# Reading a Binder Interface, One Replacement at a Time

The target is Mut7-C RNAse domain-containing protein, from Thermotogae.

Target sequence: MRHRFVADRMLGKLSRKLRLLGIDTRYERYYSPAEVLKTAEMESLTLLTRHRELHAKALRRGVESFLLKSNDWRGQLKAVVMRFDIRSTDIKPFTRCADCNALLTRRSPDEVILLVPQYVLFTHNHFLQCPACGKVYWKGTHPDRILQTFSGIIPLNGD

Starting binder, 85 residues: QEEEFDFLDLEDKFQSKQYKKAFRIMKSVVERIKKTKDPKERKELLKTFNKMRELFQEFINNNGNPSEEQFEKLFEQLEKVALNQ

Modelled complex:
């Protein structure tokens, strides 16, 4: 992972999208500005914020910070991707829990038999589970729907 | 919508009466796994479950548009496996 972020409390949707792309993004719905800034400092994370005063304070303390102007997650994600040069080779979908940021673990059908819809259980062999919240993930019948959600935002590595 | 990878597309072909019957047979074993507290019984039920999964997945991979006869063979195989654990 090239870039690691912490997002302020107003960026919940952006944080989920970054995590779906496999990008380490710290976010807590109830973080105060002080907690977010301290987290960025202690763990050497880049702060994502829409709050001008928090951004200025981060810069004064030597914390890398990016001030987001857009109100919607798609514009916000595009701005982050452009600012930090995030390309298709920098993302790892299906590696992080969108709710918890934890790295997902592989599970067999036996291990998730009580946790997923039964149709899924009978038709899929590859499951992932968040060790923090227990949420189970699997790929849809159309490959890479997560990449379709982000269509037009993540540039290819060119050549 | 933002939870898209948490929910799988249910292909229209699996909405048919025949596929729903196959799911009901396999579901009967899943319900027994949920209820049992005996480790030995659970282990045998898991073997049964995995055999049923293999039969079903082989069926859907080899039969794009199955006939009524192909479904009946599937039901017989699934029922036999479900009863023989």
């Amino acid at each position: 992972m090239r870039h690691r972020f912490v997002a302020d409390r107003m960026l919940g949707k952006l944080s989920r999208k970054l995590r779906l792309l496999g990008i380490d993004t710290r976010y807590e719905r109830y973080y105060s500005p002080a907690e977010v800034l301290k987290t960025a400092e202690m763990e050497s994370l880049t702060l994502l914020t829409r709050h001008r005063e928090l951004h200025a304070k981060a810069l004064r303390r030597g914390v890398e910070s990016f001030l987001l102007k857009s109100n919607d997650w798609r514009g916000q994600l595009k701005a982050v991707v452009m600012r930090f040069d995030i390309r298709s080779t920098d993302i790892k979908p299906f590696t992080r829990c969108a709710d918890c940021n934890a790295l997902l673990t592989r599970r067999s059908p036996d291990e998730v038999i009580l946790l997923v819809p039964q149709y899924v259980l009978f038709t899929h062999n590859h499951f992932l589970q968040c060790p923090a919240c227990g949420k189970v993930y699997w790929k849809g019948t159309h490959p890479d729907r997560i990449l379709q959600t982000f269509s037009g935002i993540i540039p290819l590595n060119g050549d | 919508q933002e939870e898209e990878f948490d929910f799988l597309d249910l292909e229209d072909k699996f909405q048919s009466k025949q596929y729903k019957k196959a799911f009901r047979i396999m579901k009967s074993v899943v319900e027994r796994i949920k209820k049992t507290k005996d480790p030995k019984e659970r282990k045998e039920l898991l073997k049964t479950f995995n055999k049923m999964r293999e039969l079903f997945q082989e069926f859907i991979n080899n039969n794009g548009n199955p006939s009524e006869e192909q479904f009946e063979k599937l039901f017989e195989q699934l029922e036999k496996v479900a009863l023989n654990q």

Every structure and every outcome below is computed; nothing here has been measured in a laboratory.

## Helix 3 and its surroundings

The starting binder is the first incumbent. How would N50D change its engagement with the target?

Prediction: it weakens engagement. N50 sits on the binder's helix 3, where its side chain hydrogen-bonds to the target's D110. With D50 the model settles on no reliable pose, so no new contacts can be read. A likely reason is charge: the replacement sets one acid against another. N50 stays.

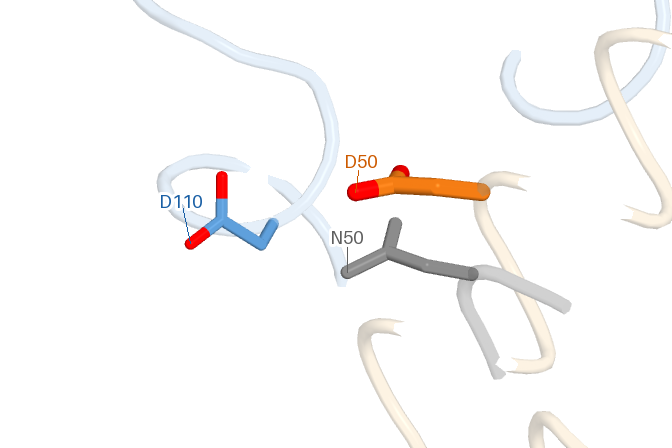
Close-up of N50D, with the old side chain gray, the new one orange and the target's D110 blue. Only one of the repeated predictions is pictured each time, with dashes for its possible hydrogen bonds; only those that persist from model to model count as bonds in the text.

Is binding to the target preserved, improved, or reduced following D6G, in the loop that opens the binder?

Prediction: preserved, about level with the incumbent. D6 makes no lasting contact, and G6 only brushes the target's W138 and G140. Nearby, the binder's D9 loses its salt bridge with the target's R145. Since D6 was touching little, there was probably little to lose by trimming it. The incumbent stays.

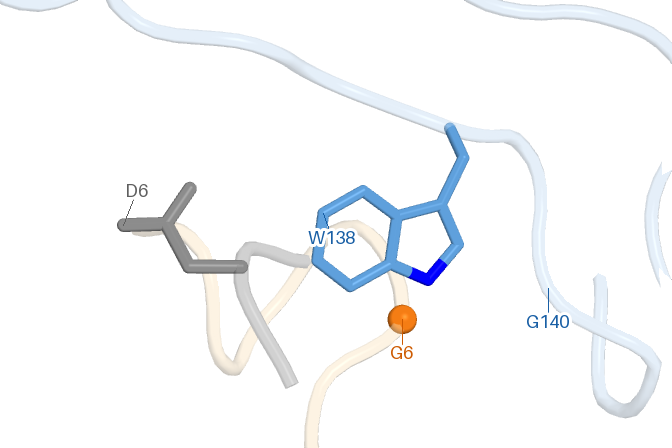
Close-up of D6G beside the target's W138 and G140, with the old binder laid onto the new pose.

Explain what L10F/E11N/F49R/I60L does to the binding of the binder.

Prediction: it impairs binding severely. On helix 1, L10 packs against the target's Y119 and E11 against T141. On helix 3, F49 rests on I113, L121 and F122, while I60 grazes T123. The variant has no trustworthy pose. F49R may contribute, because it brings a positive charge to a greasy patch, but four replacements arrive together and none can be blamed alone. The incumbent stays.

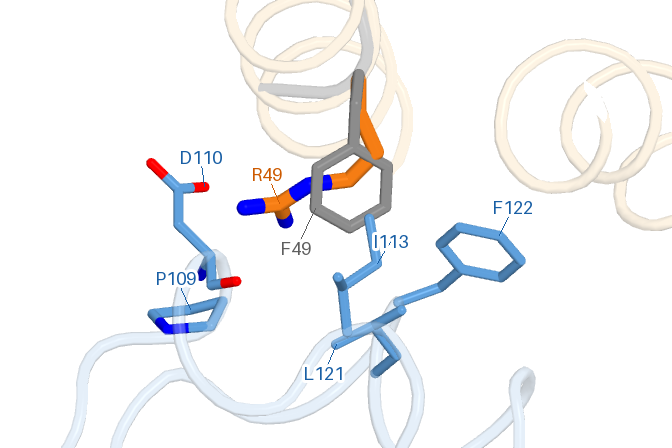
Close-up of F49R, laid onto the incumbent's pose, with the target's P109, D110, I113, L121 and F122.

If we introduced Q57I, should we expect the binder to improve?

Prediction: no, expect a decline. Q57, on helix 3, uses its side chain to hydrogen-bond with the backbone of the target's F122 and with N125. The model gives I57 no dependable pose. Isoleucine's side chain cannot form hydrogen bonds, which probably explains the loss. Q57 stays.

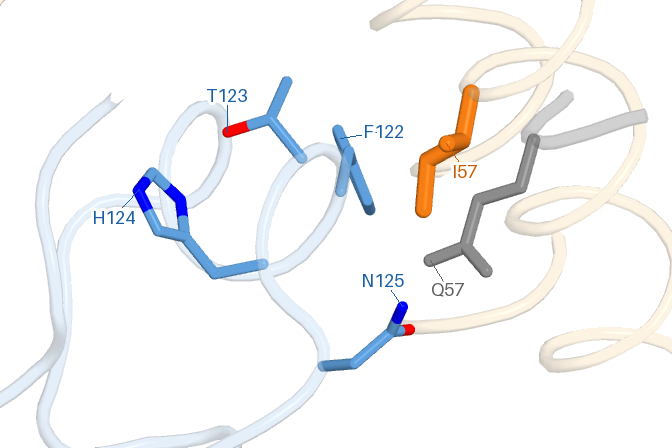
Close-up of Q57I with the target's F122, T123, H124 and N125.

## The opening loop and L46

Claim: the F5V variant and the incumbent bind the target about equally. True or false?

Prediction: true, about equally. F5, in the opening loop, packs against the target's L20 and I146. The smaller V5 keeps no lasting contact. Losing that packing without a predicted penalty suggests that it counts for little in this version of the binder. F5 stays, because a tie does not displace the incumbent.

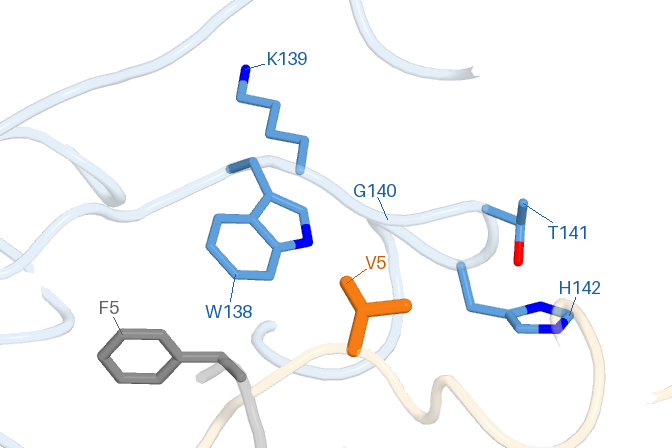
Close-up of F5V near the target's W138, K139, G140, T141 and H142, with the old binder laid onto the new pose.

Does the binder bind the target better with L46I, on helix 3?

Prediction: no, about the same. L46 packs against the target's D110, and I46 does too. The neighboring N50 loses its hydrogen bond to D110, yet the ranking hardly moves. Leucine and isoleucine are alike in size and greasiness, so a near-tie is unsurprising. L46 stays.

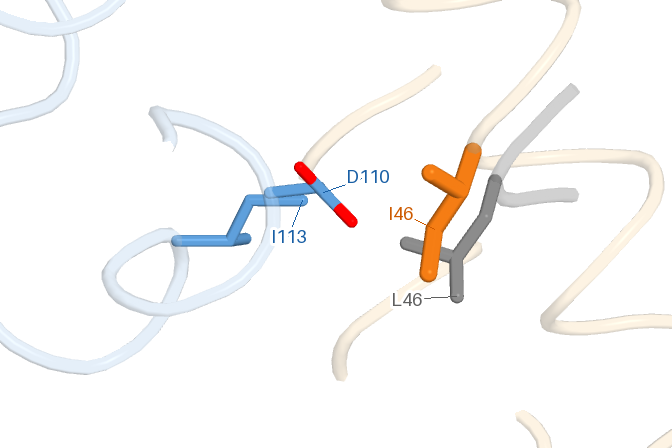
Close-up of L46I with the target's D110 and I113.

How would D9N change the binder's engagement with the target?

Prediction: it leaves engagement essentially unchanged. D9, in the loop, packs against the target's H142 and R145 and forms a salt bridge with R145. N9 carries no charge and holds no lasting contact, and the binder's L8 also lets go of W138. Those losses would suggest a decline, so the contacts do not explain the tie. D9 stays.

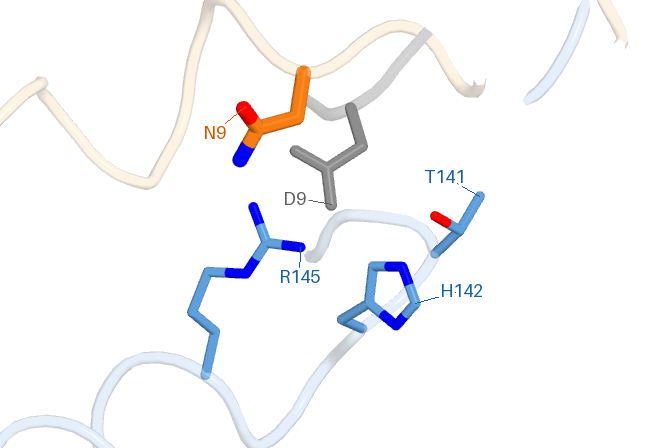
Close-up of D9N with the target's T141, H142 and R145.

Is binding to the target preserved, improved, or reduced following L8E?

Prediction: preserved, about level. L8, also in the loop, packs against the target's W138, and E8 does the same. The swap from greasy to charged is large, but the shared contact may be why it costs so little. L8 stays.

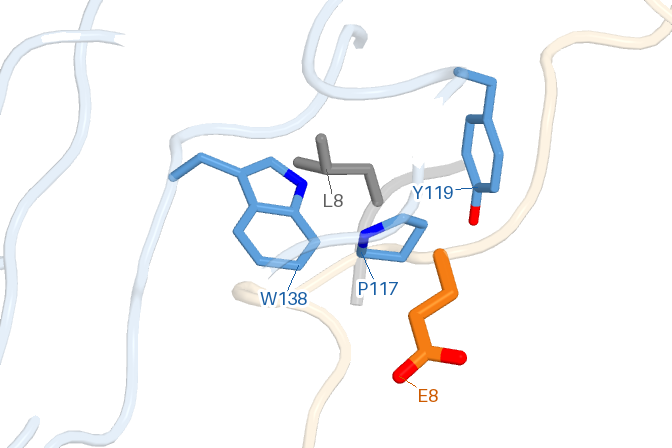
Close-up of L8E with the target's P117, Y119 and W138, the old binder laid onto the new pose.

Explain what L46S does to the binding of the binder.

Prediction: it impairs binding. L46 is the helix 3 residue that packs against the target's D110. With S46 the model commits to no pose. Serine is smaller and more polar than leucine or isoleucine, so it probably offers too little surface here. L46 stays.

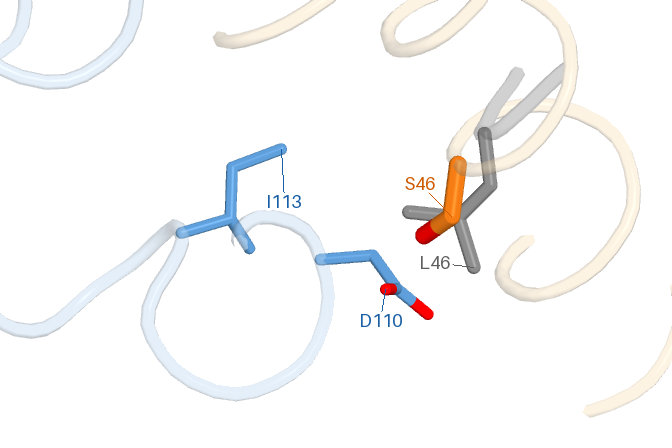
Close-up of L46S with the target's D110 and I113.

## Across the loop and the three helices

If we introduced E3L/F14M/F23W/K27Q, should we expect the binder to improve?

Prediction: no, expect a decline. E3, in the loop, has no lasting contact. F14 on helix 1 packs against the target's T123; on helix 2, F23 packs against Y119 and F122, and K27 against Q118. The variant has no reliable pose, and three contacting positions change at once, so the cause cannot be separated. The incumbent stays.

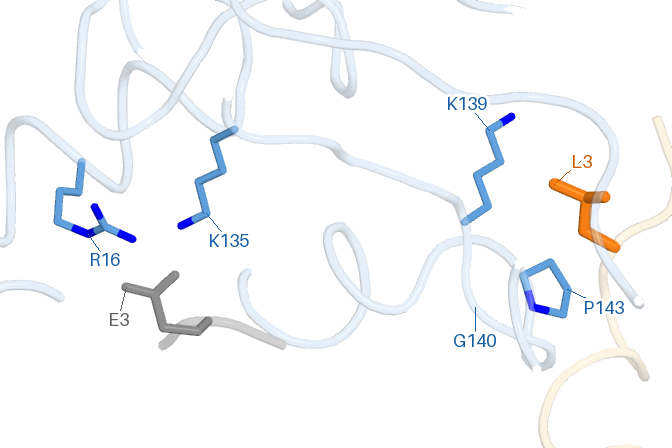
Close-up of E3L, laid onto the incumbent's pose, with the target's R16, K135, K139, G140 and P143.

Claim: the E3T/L8D/K13Q/K34V variant and the incumbent bind the target about equally. True or false?

Prediction: false; the variant binds better. T3 now brushes the target's L20 and T149. L8 leaves W138, and D8 packs against G140 and T141, its side chain hydrogen-bonding to T141's backbone. K13, on helix 1, touches nothing steadily, nor does Q13. On helix 2, V34 keeps K34's packing against L114. Elsewhere E11 gains Y119 and N50 loses its bond to D110. The new hydrogen bond at D8 may help, but the gain belongs to the set. All four replacements carry forward in a new incumbent.

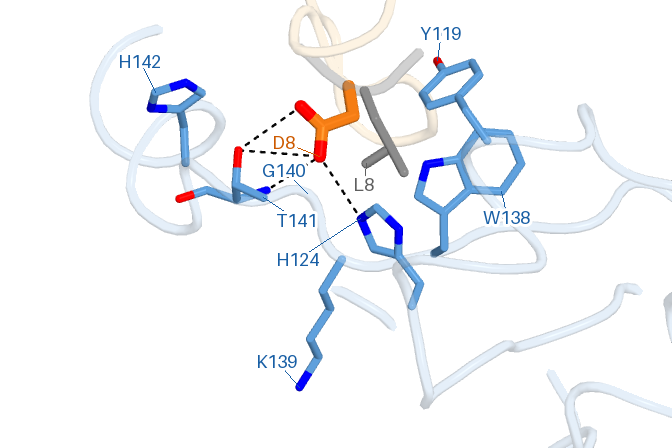
Close-up of L8D with the target's Y119, H124, W138, K139, G140, T141 and H142.

Does the binder bind the target better with D9W/F49Y/F56Y/Q57F?

Prediction: no, much worse. In the incumbent, D9 pairs with the target's R145. F49 packs against L121 and F122, and F56 against F122 and T123. Q57 packs against T123 and hydrogen-bonds to N125 and F122's backbone. The variant has no dependable pose. Phenylalanine, like isoleucine, cannot replace Q57's hydrogen bonds, which may be part of the trouble, though the four are not separated. The incumbent stays.

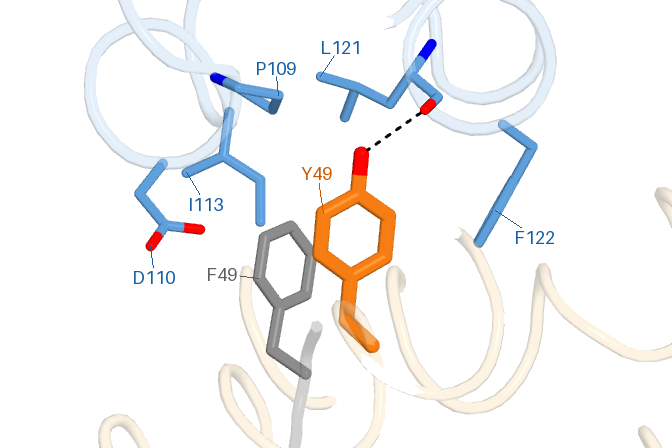
Close-up of F49Y with the target's P109, D110, I113, L121 and F122.

How would E2Q/D6P/F14E/Q57R change the binder's engagement with the target?

Prediction: it weakens engagement drastically. E2 and D6 have no lasting contacts in the incumbent, while F14 packs against the target's T123 and Q57 makes the bonds just described. Again no pose can be trusted. Arginine can hydrogen-bond, but it is longer than glutamine and charged, so it may fit poorly at 57. The set does not show whether that or another replacement matters most. The incumbent stays.

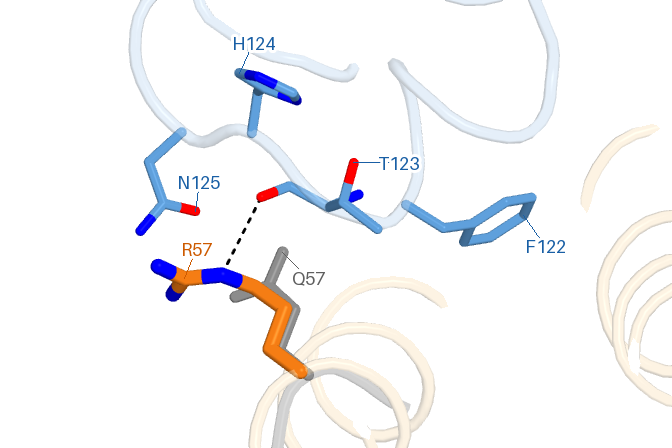
Close-up of Q57R with the target's F122, T123, H124 and N125.

Is binding to the target preserved, improved, or reduced following F5Y/F23R/V34H/L46I?

Prediction: reduced, by a wide margin. F5 now packs against the target's L20, F94, Y137 and I146; F23 against Y119 and F122; V34 against L114; L46 against D110. The variant's pose is unreliable. L46I alone was roughly neutral in the starting binder, so suspicion shifts to the others. F23R, which trades an aromatic ring for a charge, is one candidate, not a proven cause. The incumbent stays.

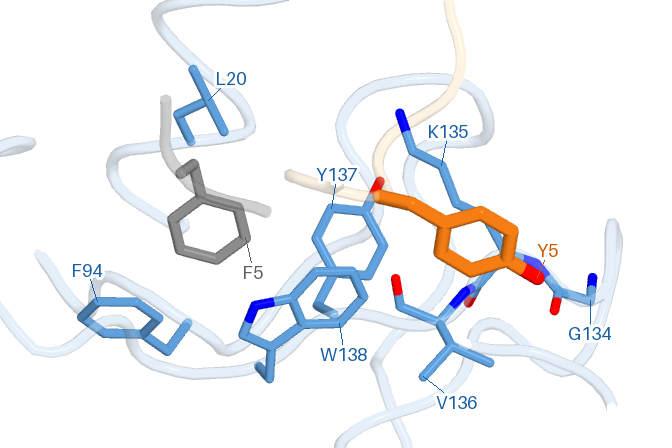
Close-up of F5Y, laid onto the incumbent's pose, with the target's L20, F94, G134, K135, V136, Y137 and W138.

## Helix 3 and the loop again

Explain what M52I does to the binding of the binder.

Prediction: it enhances binding. M52, on helix 3, has no lasting contact with the target, whereas I52 packs against F122. Both side chains are greasy, so the benefit probably comes from the added contact rather than a change in polarity. I52 joins the incumbent.

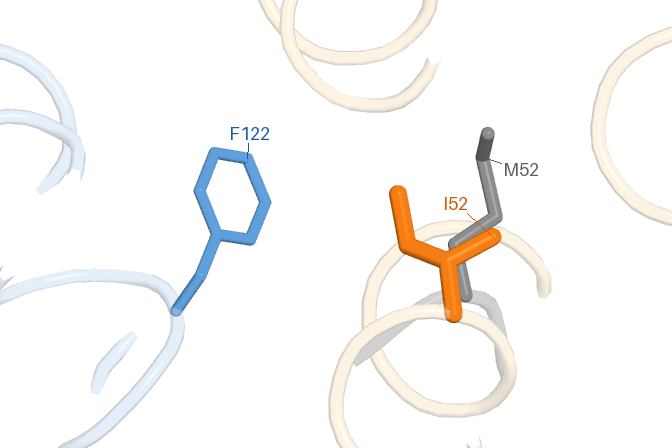
Close-up of M52I with the target's F122.

If we introduced E2G/F5L/D6T/F23Y, should we expect the binder to improve?

Prediction: no, expect a steep decline. E2 now has a salt bridge with the target's K17 and contacts W73; G2 keeps only a backbone bond to L115. L5 still packs against F94 and Y137. D6 gives up a salt bridge with R145, although T6 bonds to G140's backbone and packs against F94 and I146. Y23 keeps Y119 but loses F122. The binder's E4 and F14 also lose L20 and T123. Removing two acids that pair with basic residues is a plausible cause, but not an isolated one. The incumbent stays.

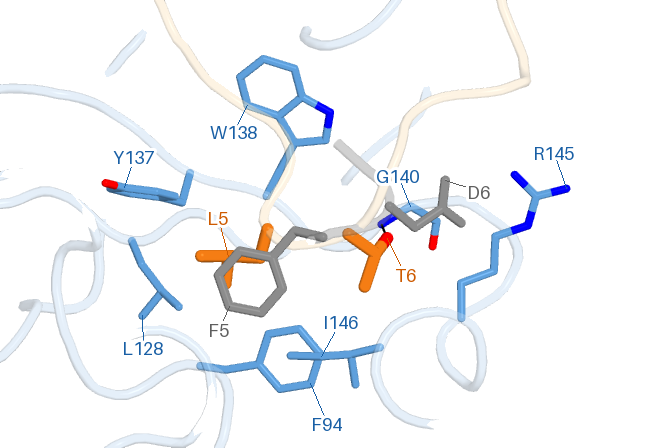
Close-up of F5L and D6T with the target's F94, L128, Y137, W138, G140, R145 and I146.

Claim: the N50Y variant and the incumbent bind the target about equally. True or false?

Prediction: false; the variant binds better. In this incumbent N50 has no lasting contact. Y50 packs against the target's P109 and D110, and its side chain hydrogen-bonds to D110 and to that residue's backbone. The loop shifts as well: D6 gains W138 while F7 loses it, and F14 gains Y119. Tyrosine's mix of aromatic surface and neutral polar group probably suits this spot. Y50 is carried forward.

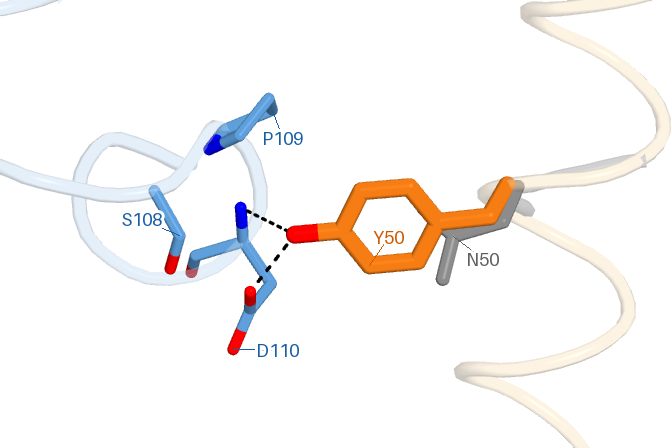
Close-up of N50Y with the target's S108, P109 and D110.

The overall best is therefore the binder with E3T, L8D, K13Q, K34V, M52I and N50Y, predicted to bind far better than the starting one.

Best binder sequence: QETEFDFDDLEDQFQSKQYKKAFRIMKSVVERIVKTKDPKERKELLKTFYKIRELFQEFINNNGNPSEEQFEKLFEQLEKVALNQ

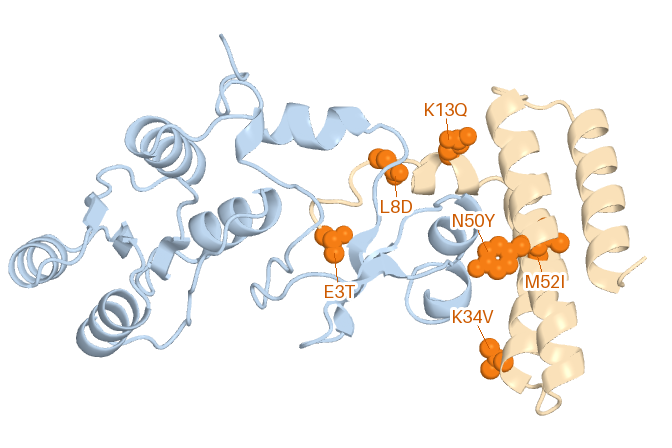
The whole complex, target pale blue and binder pale orange, with the side chains that differ from the start as orange spheres.

## What this target wants from a binder

The predictions favor a greasy, partly aromatic face set against the target's Y119, L121 and F122. The binder's F14, F23, F49 and F56 supply much of it, with I52 adding to it. Every replacement tried at those four phenylalanines came in a losing set, so keeping them is the cautious choice rather than a demonstrated need.

Beside that face, position 57 favors glutamine, which hydrogen-bonds to N125 and F122's backbone. Isoleucine alone is predicted to hurt, and phenylalanine and arginine appear only in losing sets. Near P109 and D110, position 50 favors tyrosine and disfavors a second acid, while position 46 wants a greasy side chain: leucine or isoleucine, not serine.

The opening loop is more forgiving. Single replacements at F5, D6, L8 and D9 were all near-ties in the starting binder. Even so, acids suit the neighborhood of the target's K17 and R145, and D8 belongs to a winning set. That tolerance was seen before the later gains, so it may not hold for the best binder, where stripping several loop contacts together looks risky.